Fitting a nanobody to a helical patch on a bacterial enzyme

A protein surface that mixes acidic side chains with nonpolar ones sets a binder two tasks at once. It has to cover the greasy parts, and it has to offer a partner to any carboxylate that it shields from water. The site here is such a patch, mostly helical, on the bacterial enzyme 6-carboxy-5,6,7,8-tetrahydropterin synthase, and the binder is a nanobody. All structures and outcomes below are computed estimates of how good the interface is, and none has been checked by experiment.

Target sequence: MSLSTTSEIRVTRVVDFCAAHRYHSDALSEEENARLFGKCHRPHGHGHNYRLEVTVGGPVDPITGMVINLADLDRILREQVIDQLDHSFLNHDIDHFAAVVPTTENIVLWLVDMLEPVLGAIGVSLRHLRLHESDTLFAEVEL

Starting nanobody: QVQLQESGGGLVQAGGSLRLSCAASGNILSGRSMGWYRQAPGKEREFVAAILGNGNTVYADSVKGRFTISRDNAKNTVYLQMNSLKPEDTAVYYCASYRLGYWGQGTQVTVSS

Residues are numbered sequentially along each chain, without an antibody numbering scheme. At the start, the nanobody's Ser33 in CDR1 hydrogen bonds to target Asp113. Framework residue Phe47 and CDR2 residues Ala50, Leu52 and Val58 together cover the target's Pro117, Val118 and Ala121. In CDR3, Tyr98 lies against target Glu116 and Pro117, and Arg99 against target Leu109 and Asp113. Each mutant is made from the best design so far, the parent sequence, and compared with it.

What does R32Y do in CDR1, where the arginine only grazes target Asp113? The mutant is predicted to bind far better and becomes the parent sequence. Tyr32 packs against target His96, while the binder's Arg99 loses touch with target Leu109. A flat ring suits a histidine neighbor, and the gain probably comes from giving a nearly idle position a real contact.

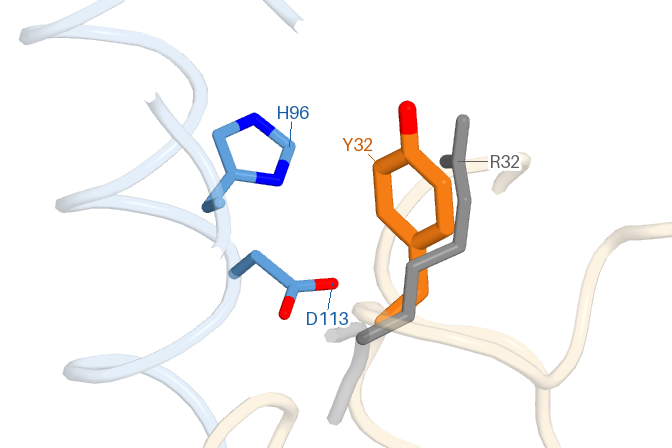
R32Y beside target His96 and Asp113, with the old side chain in gray, the new one in orange and target residues in blue. These views use one predicted model apiece and draw its polar contacts as dashes; some don't hold up in repeat predictions, and the text doesn't count them.

How does Y32H/L52G fare, replacing both the tyrosine on target His96 and the CDR2 leucine on target Pro117 and Val118? It is strongly disfavored by the calculation, which finds no reliable placement for the nanobody. Glycine leaves no side chain to cover a nonpolar patch, a plausible cost, but the histidine may share the blame.

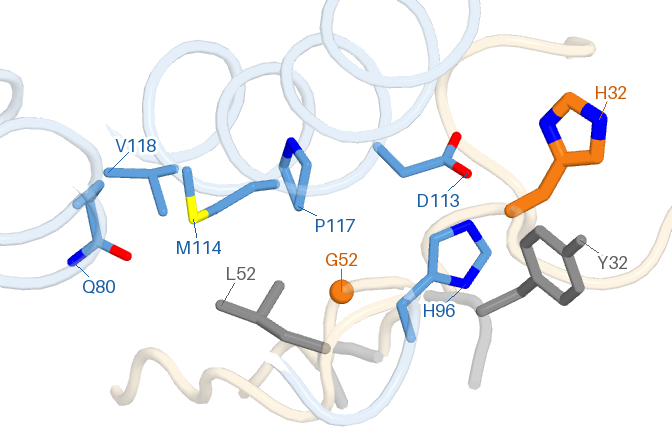
Y32H/L52G with target residues including His96, Asp113, Pro117 and Val118.

Gly53 in CDR2 just brushes target Asp113, so what comes of G53S? Predicted affinity decreases. The serine makes only glancing contact with target Trp110, Asp113 and Met114, while the binder's Tyr32 comes off target His96 and its Leu52 off target Val118. Binder Arg99 regains target Leu109. The added side chain seems to nudge the nanobody away from more useful packing.

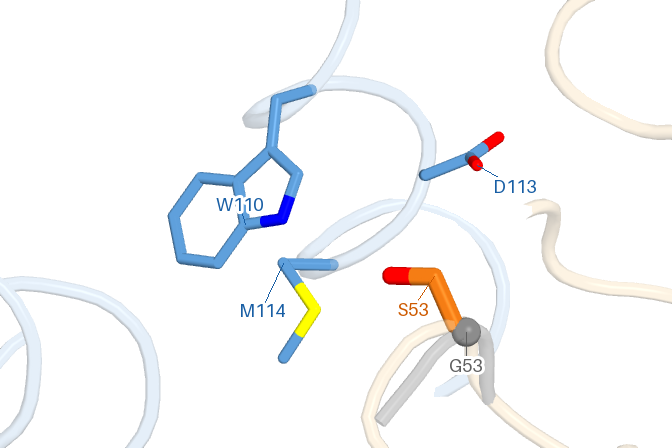
G53S with target Trp110, Asp113 and Met114.

What about S33I/V58F, which changes the serine bonded to target Asp113 and a CDR2 valine now lightly touching target Pro117, Val118 and Ala121? This mutant is far inferior by the score, and its position on the target is uncertain. Isoleucine has no hydroxyl to offer the aspartate, and phenylalanine may be too bulky, but the two effects cannot be separated.

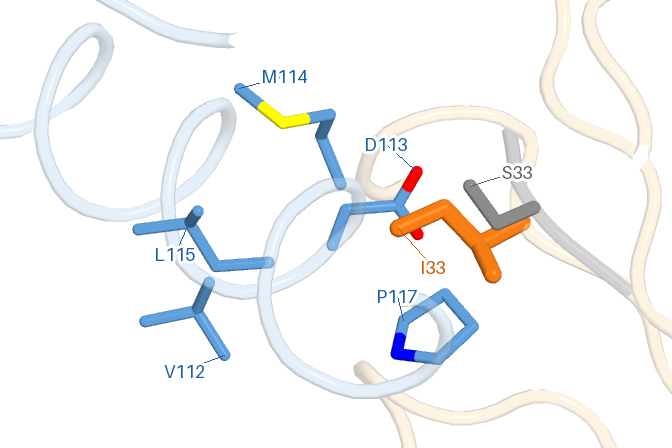
S33I laid onto the earlier design's pose, with target residues including Val112, Asp113 and Pro117.

What happens when Y32I swaps the ring on target His96 for a branched aliphatic chain? The change is computed to be highly unfavorable. Ile32 merely skims target Asp113, and the His96 contact is gone. Binder Leu52 also loses target Val118, and binder Tyr98 loses target Pro117. New contacts from the binder's Tyr37 to target Glu116 and its Arg99 to target Asp113 do not compensate. Hydrophobicity alone is apparently not enough at position 32.

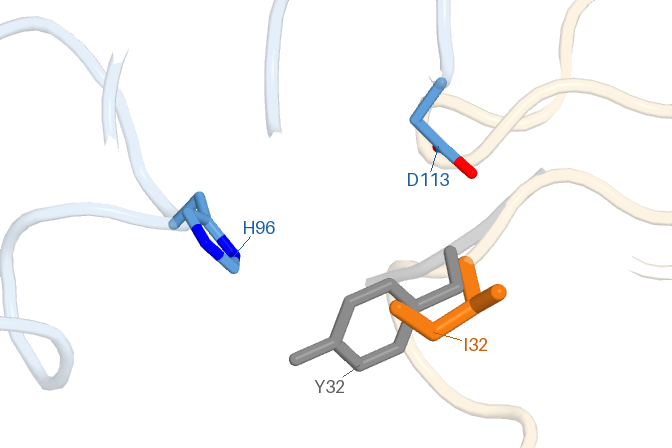
Y32I with target His96 and Asp113.

And Y32Q/Y59N, which puts amides in place of the tyrosine on target His96 and a CDR2 tyrosine at the fringe of target Ala121? Predicted affinity decreases sharply, and no trustworthy complex emerges. Since binder Tyr59 has so little contact, position 32 is the likelier cause, though this pair does not prove it.

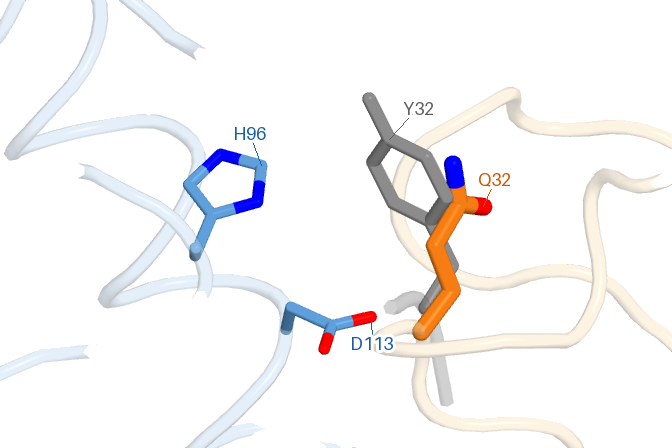
Y32Q with target His96 and Asp113.

In CDR3, Tyr98 rests on target Glu116 and Pro117, so how does Y98H compare? It is predicted to bind worse. The histidine keeps the proline contact but lets go of the glutamate, which suggests that a smaller, more polar ring covers this stretch of helix less well.

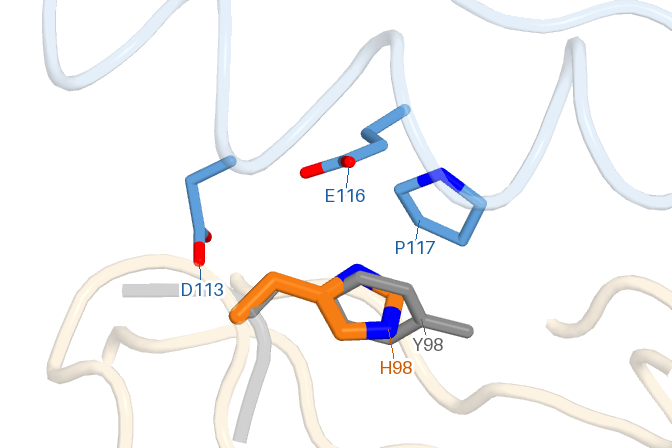
Y98H with target Asp113, Glu116 and Pro117.

What if the same tyrosine, on target Glu116 and Pro117, becomes aliphatic through Y98L? The mutant is disfavored by the calculation. Leucine keeps the glutamate and loses the proline, the reverse of histidine, and binder Arg99 settles against target Leu109 and Asp113. Reduced coverage by residue 98 is again a plausible cause.

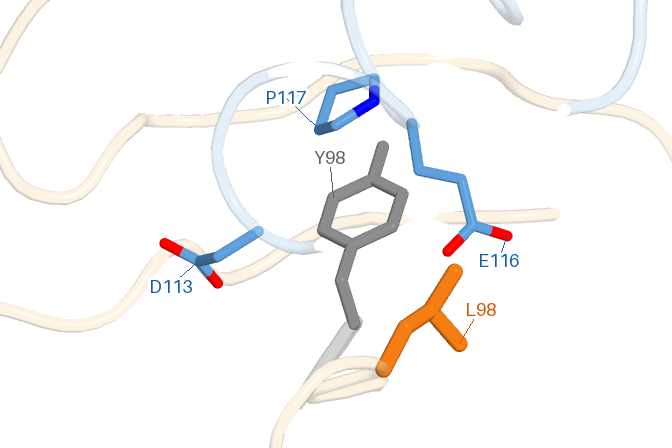
Y98L with target Asp113, Glu116 and Pro117.

What is the effect of Y32N/G53S, at the tyrosine on target His96 and the glycine skirting target Asp113? The pair is inferior by the score. Ser53 now hydrogen bonds to that aspartate, but Asn32 hardly reaches it and makes no contact with target His96. The rest of the interface shifts as it does with Y32I. The added polar contacts seem not to repay the lost packing.

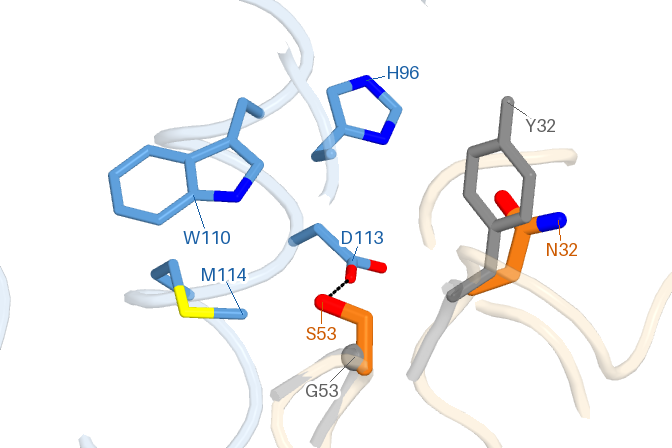
Y32N/G53S with target His96, Trp110, Asp113 and Met114.

Where does Y59K/Y98T lead, exchanging one tyrosine near target Ala121 and another on target Glu116 and Pro117? It is computed to be unfavorable. Lys59 stays as marginal as the residue it replaces. Thr98 hydrogen bonds to the glutamate but gives up the ring's packing, and binder Arg99 again leans on target Leu109 and Asp113. Packing may be worth more than a hydrogen bond at position 98, although the lysine could contribute too.

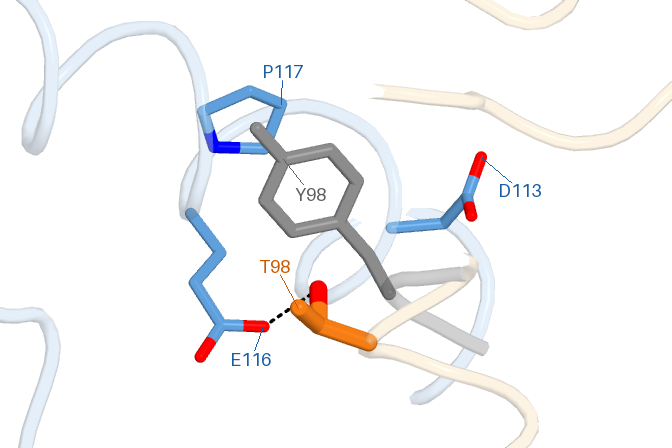
Y98T with target Asp113, Glu116 and Pro117.

How does CDR3 respond to Y98F/R99A, which alters the tyrosine on target Glu116 and Pro117 and an arginine in faint contact with target Asp113? Predicted affinity increases greatly, and this is the new parent sequence. Phe98 packs against target Val112, Glu116 and Leu143, and Ala99 against target Val112 and Asp113. Binder Tyr37 gains a hydrogen bond to target Glu116, and binder Asp61 a backbone one to target Ala121, while the binder's Ser33 and Leu52 lose some packing. Shedding a hydroxyl and a long charged chain may let the loop sit closer to nonpolar surface, but neither change can claim the credit alone.

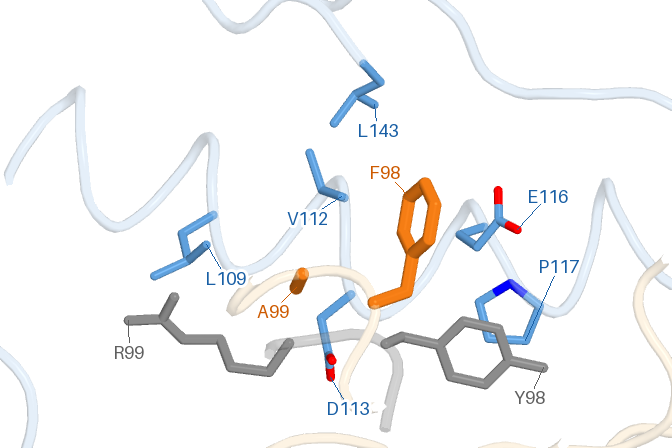
Y98F/R99A with target residues including Val112, Asp113, Glu116 and Leu143.

With Tyr32 now against target His96, Leu109 and Asp113, what does the reversion Y32R do? It is favored by the calculation and is carried forward. This time the arginine both packs against target His96 and forms a salt bridge with target Asp113. Binder Ser33 trades a hydrogen bond to that aspartate for packing, binder Ala99 stops packing against it, and the bond from binder Asp61 disappears. The remodelled CDR3 probably explains the reversal, perhaps because removing Arg99 frees the aspartate for another arginine. A side chain's value can depend on the rest of the sequence.

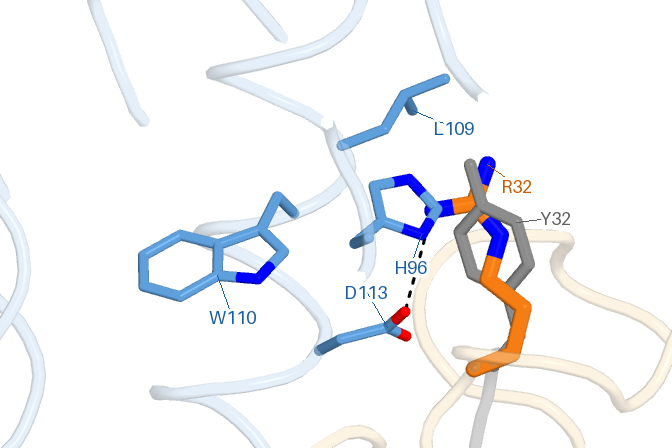
Y32R with target His96, Leu109, Trp110 and Asp113.

What follows from S33Y, given that the serine still hydrogen bonds to target Asp113 and sits snugly against it? The mutant is predicted to bind much worse. Tyr33 touches target Asp113 and Pro117, but the hydrogen bonds vanish. The large ring likely prevents the close approach that bonds involving the backbone require.

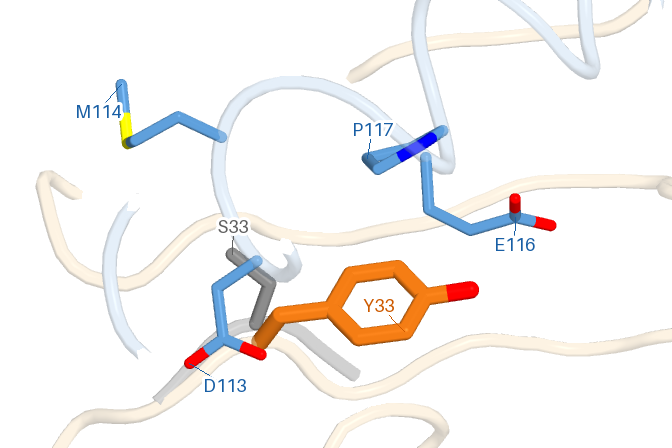
S33Y with target Asp113, Met114, Glu116 and Pro117.

Phe98 lies on target Glu116 and Pro117 in this parent sequence, so what does F98I bring? Predicted affinity is about the same, and the phenylalanine stays. Ile98 contacts target Val112, Glu116 and Leu143, while binder Ser33 loses a backbone hydrogen bond to target Asp113. In this background a ring appears dispensable if another nonpolar side chain covers enough surface.

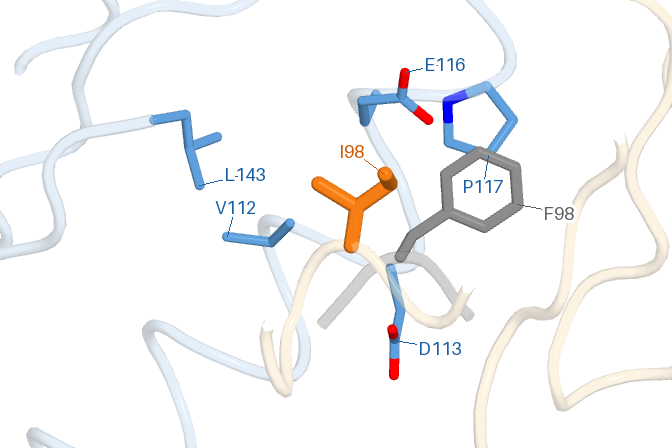
F98I with target residues including Val112, Glu116, Pro117 and Leu143.

What about G31L/G101R, at a CDR1 glycine whose backbone hydrogen bonds to target His96 and a CDR3 glycine with no lasting target contact? The pair is computed to be favorable and is kept. Leu31 packs against target Asp95 and His96. Arg101 forms a salt bridge with target Glu116 and lies against target Leu143, and binder Asn54 gains a hydrogen bond to target Gln84. Both new side chains seem to extend the interface, though their separate shares are unknown.

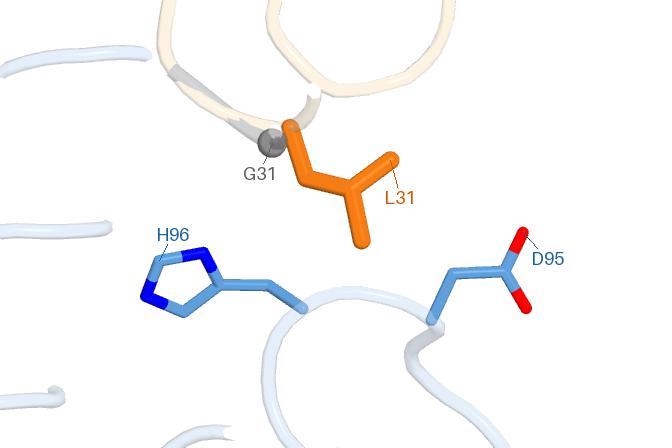
G31L with target Asp95 and His96.

That mutant is the best design overall. It differs from the start by G31L/Y98F/R99A/G101R, is predicted to bind far better, and has a confidently modelled interface.

Final sequence: QVQLQESGGGLVQAGGSLRLSCAASGNILSLRSMGWYRQAPGKEREFVAAILGNGNTVYADSVKGRFTISRDNAKNTVYLQMNSLKPEDTAVYYCASFALRYWGQGTQVTVSS

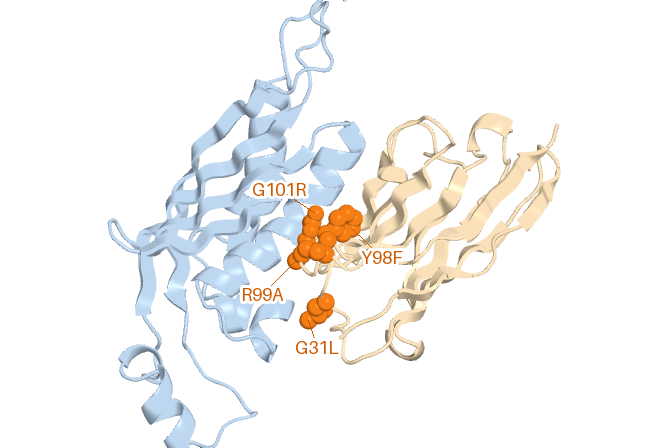
The whole final complex, with the target in pale blue, the binder in pale orange and side chains that differ from the start as orange spheres.

The predictions favor a binder that partners the target's acids and covers the nonpolar surface around them. Target Asp113 takes hydrogen bonds from a small serine at binder position 33 and a salt bridge from Arg32, while target Glu116 pairs with binder Arg101. Position 32 does best when it also packs against target His96, as tyrosine does with the original CDR3 and arginine does after Y98F/R99A. Binder Leu31 adds to that packing.

On the nonpolar side, the binder's Phe47, Ala50, Leu52 and Val58 cover the region around target Pro117. The calculation prefers phenylalanine or isoleucine at binder position 98 alongside a small alanine at 99, which fits against target Leu109 and Val112. It disfavors bulk at binder position 33, serine in place of Gly53, smaller polar residues at 98, and side chains at 32 that lose contact with target His96.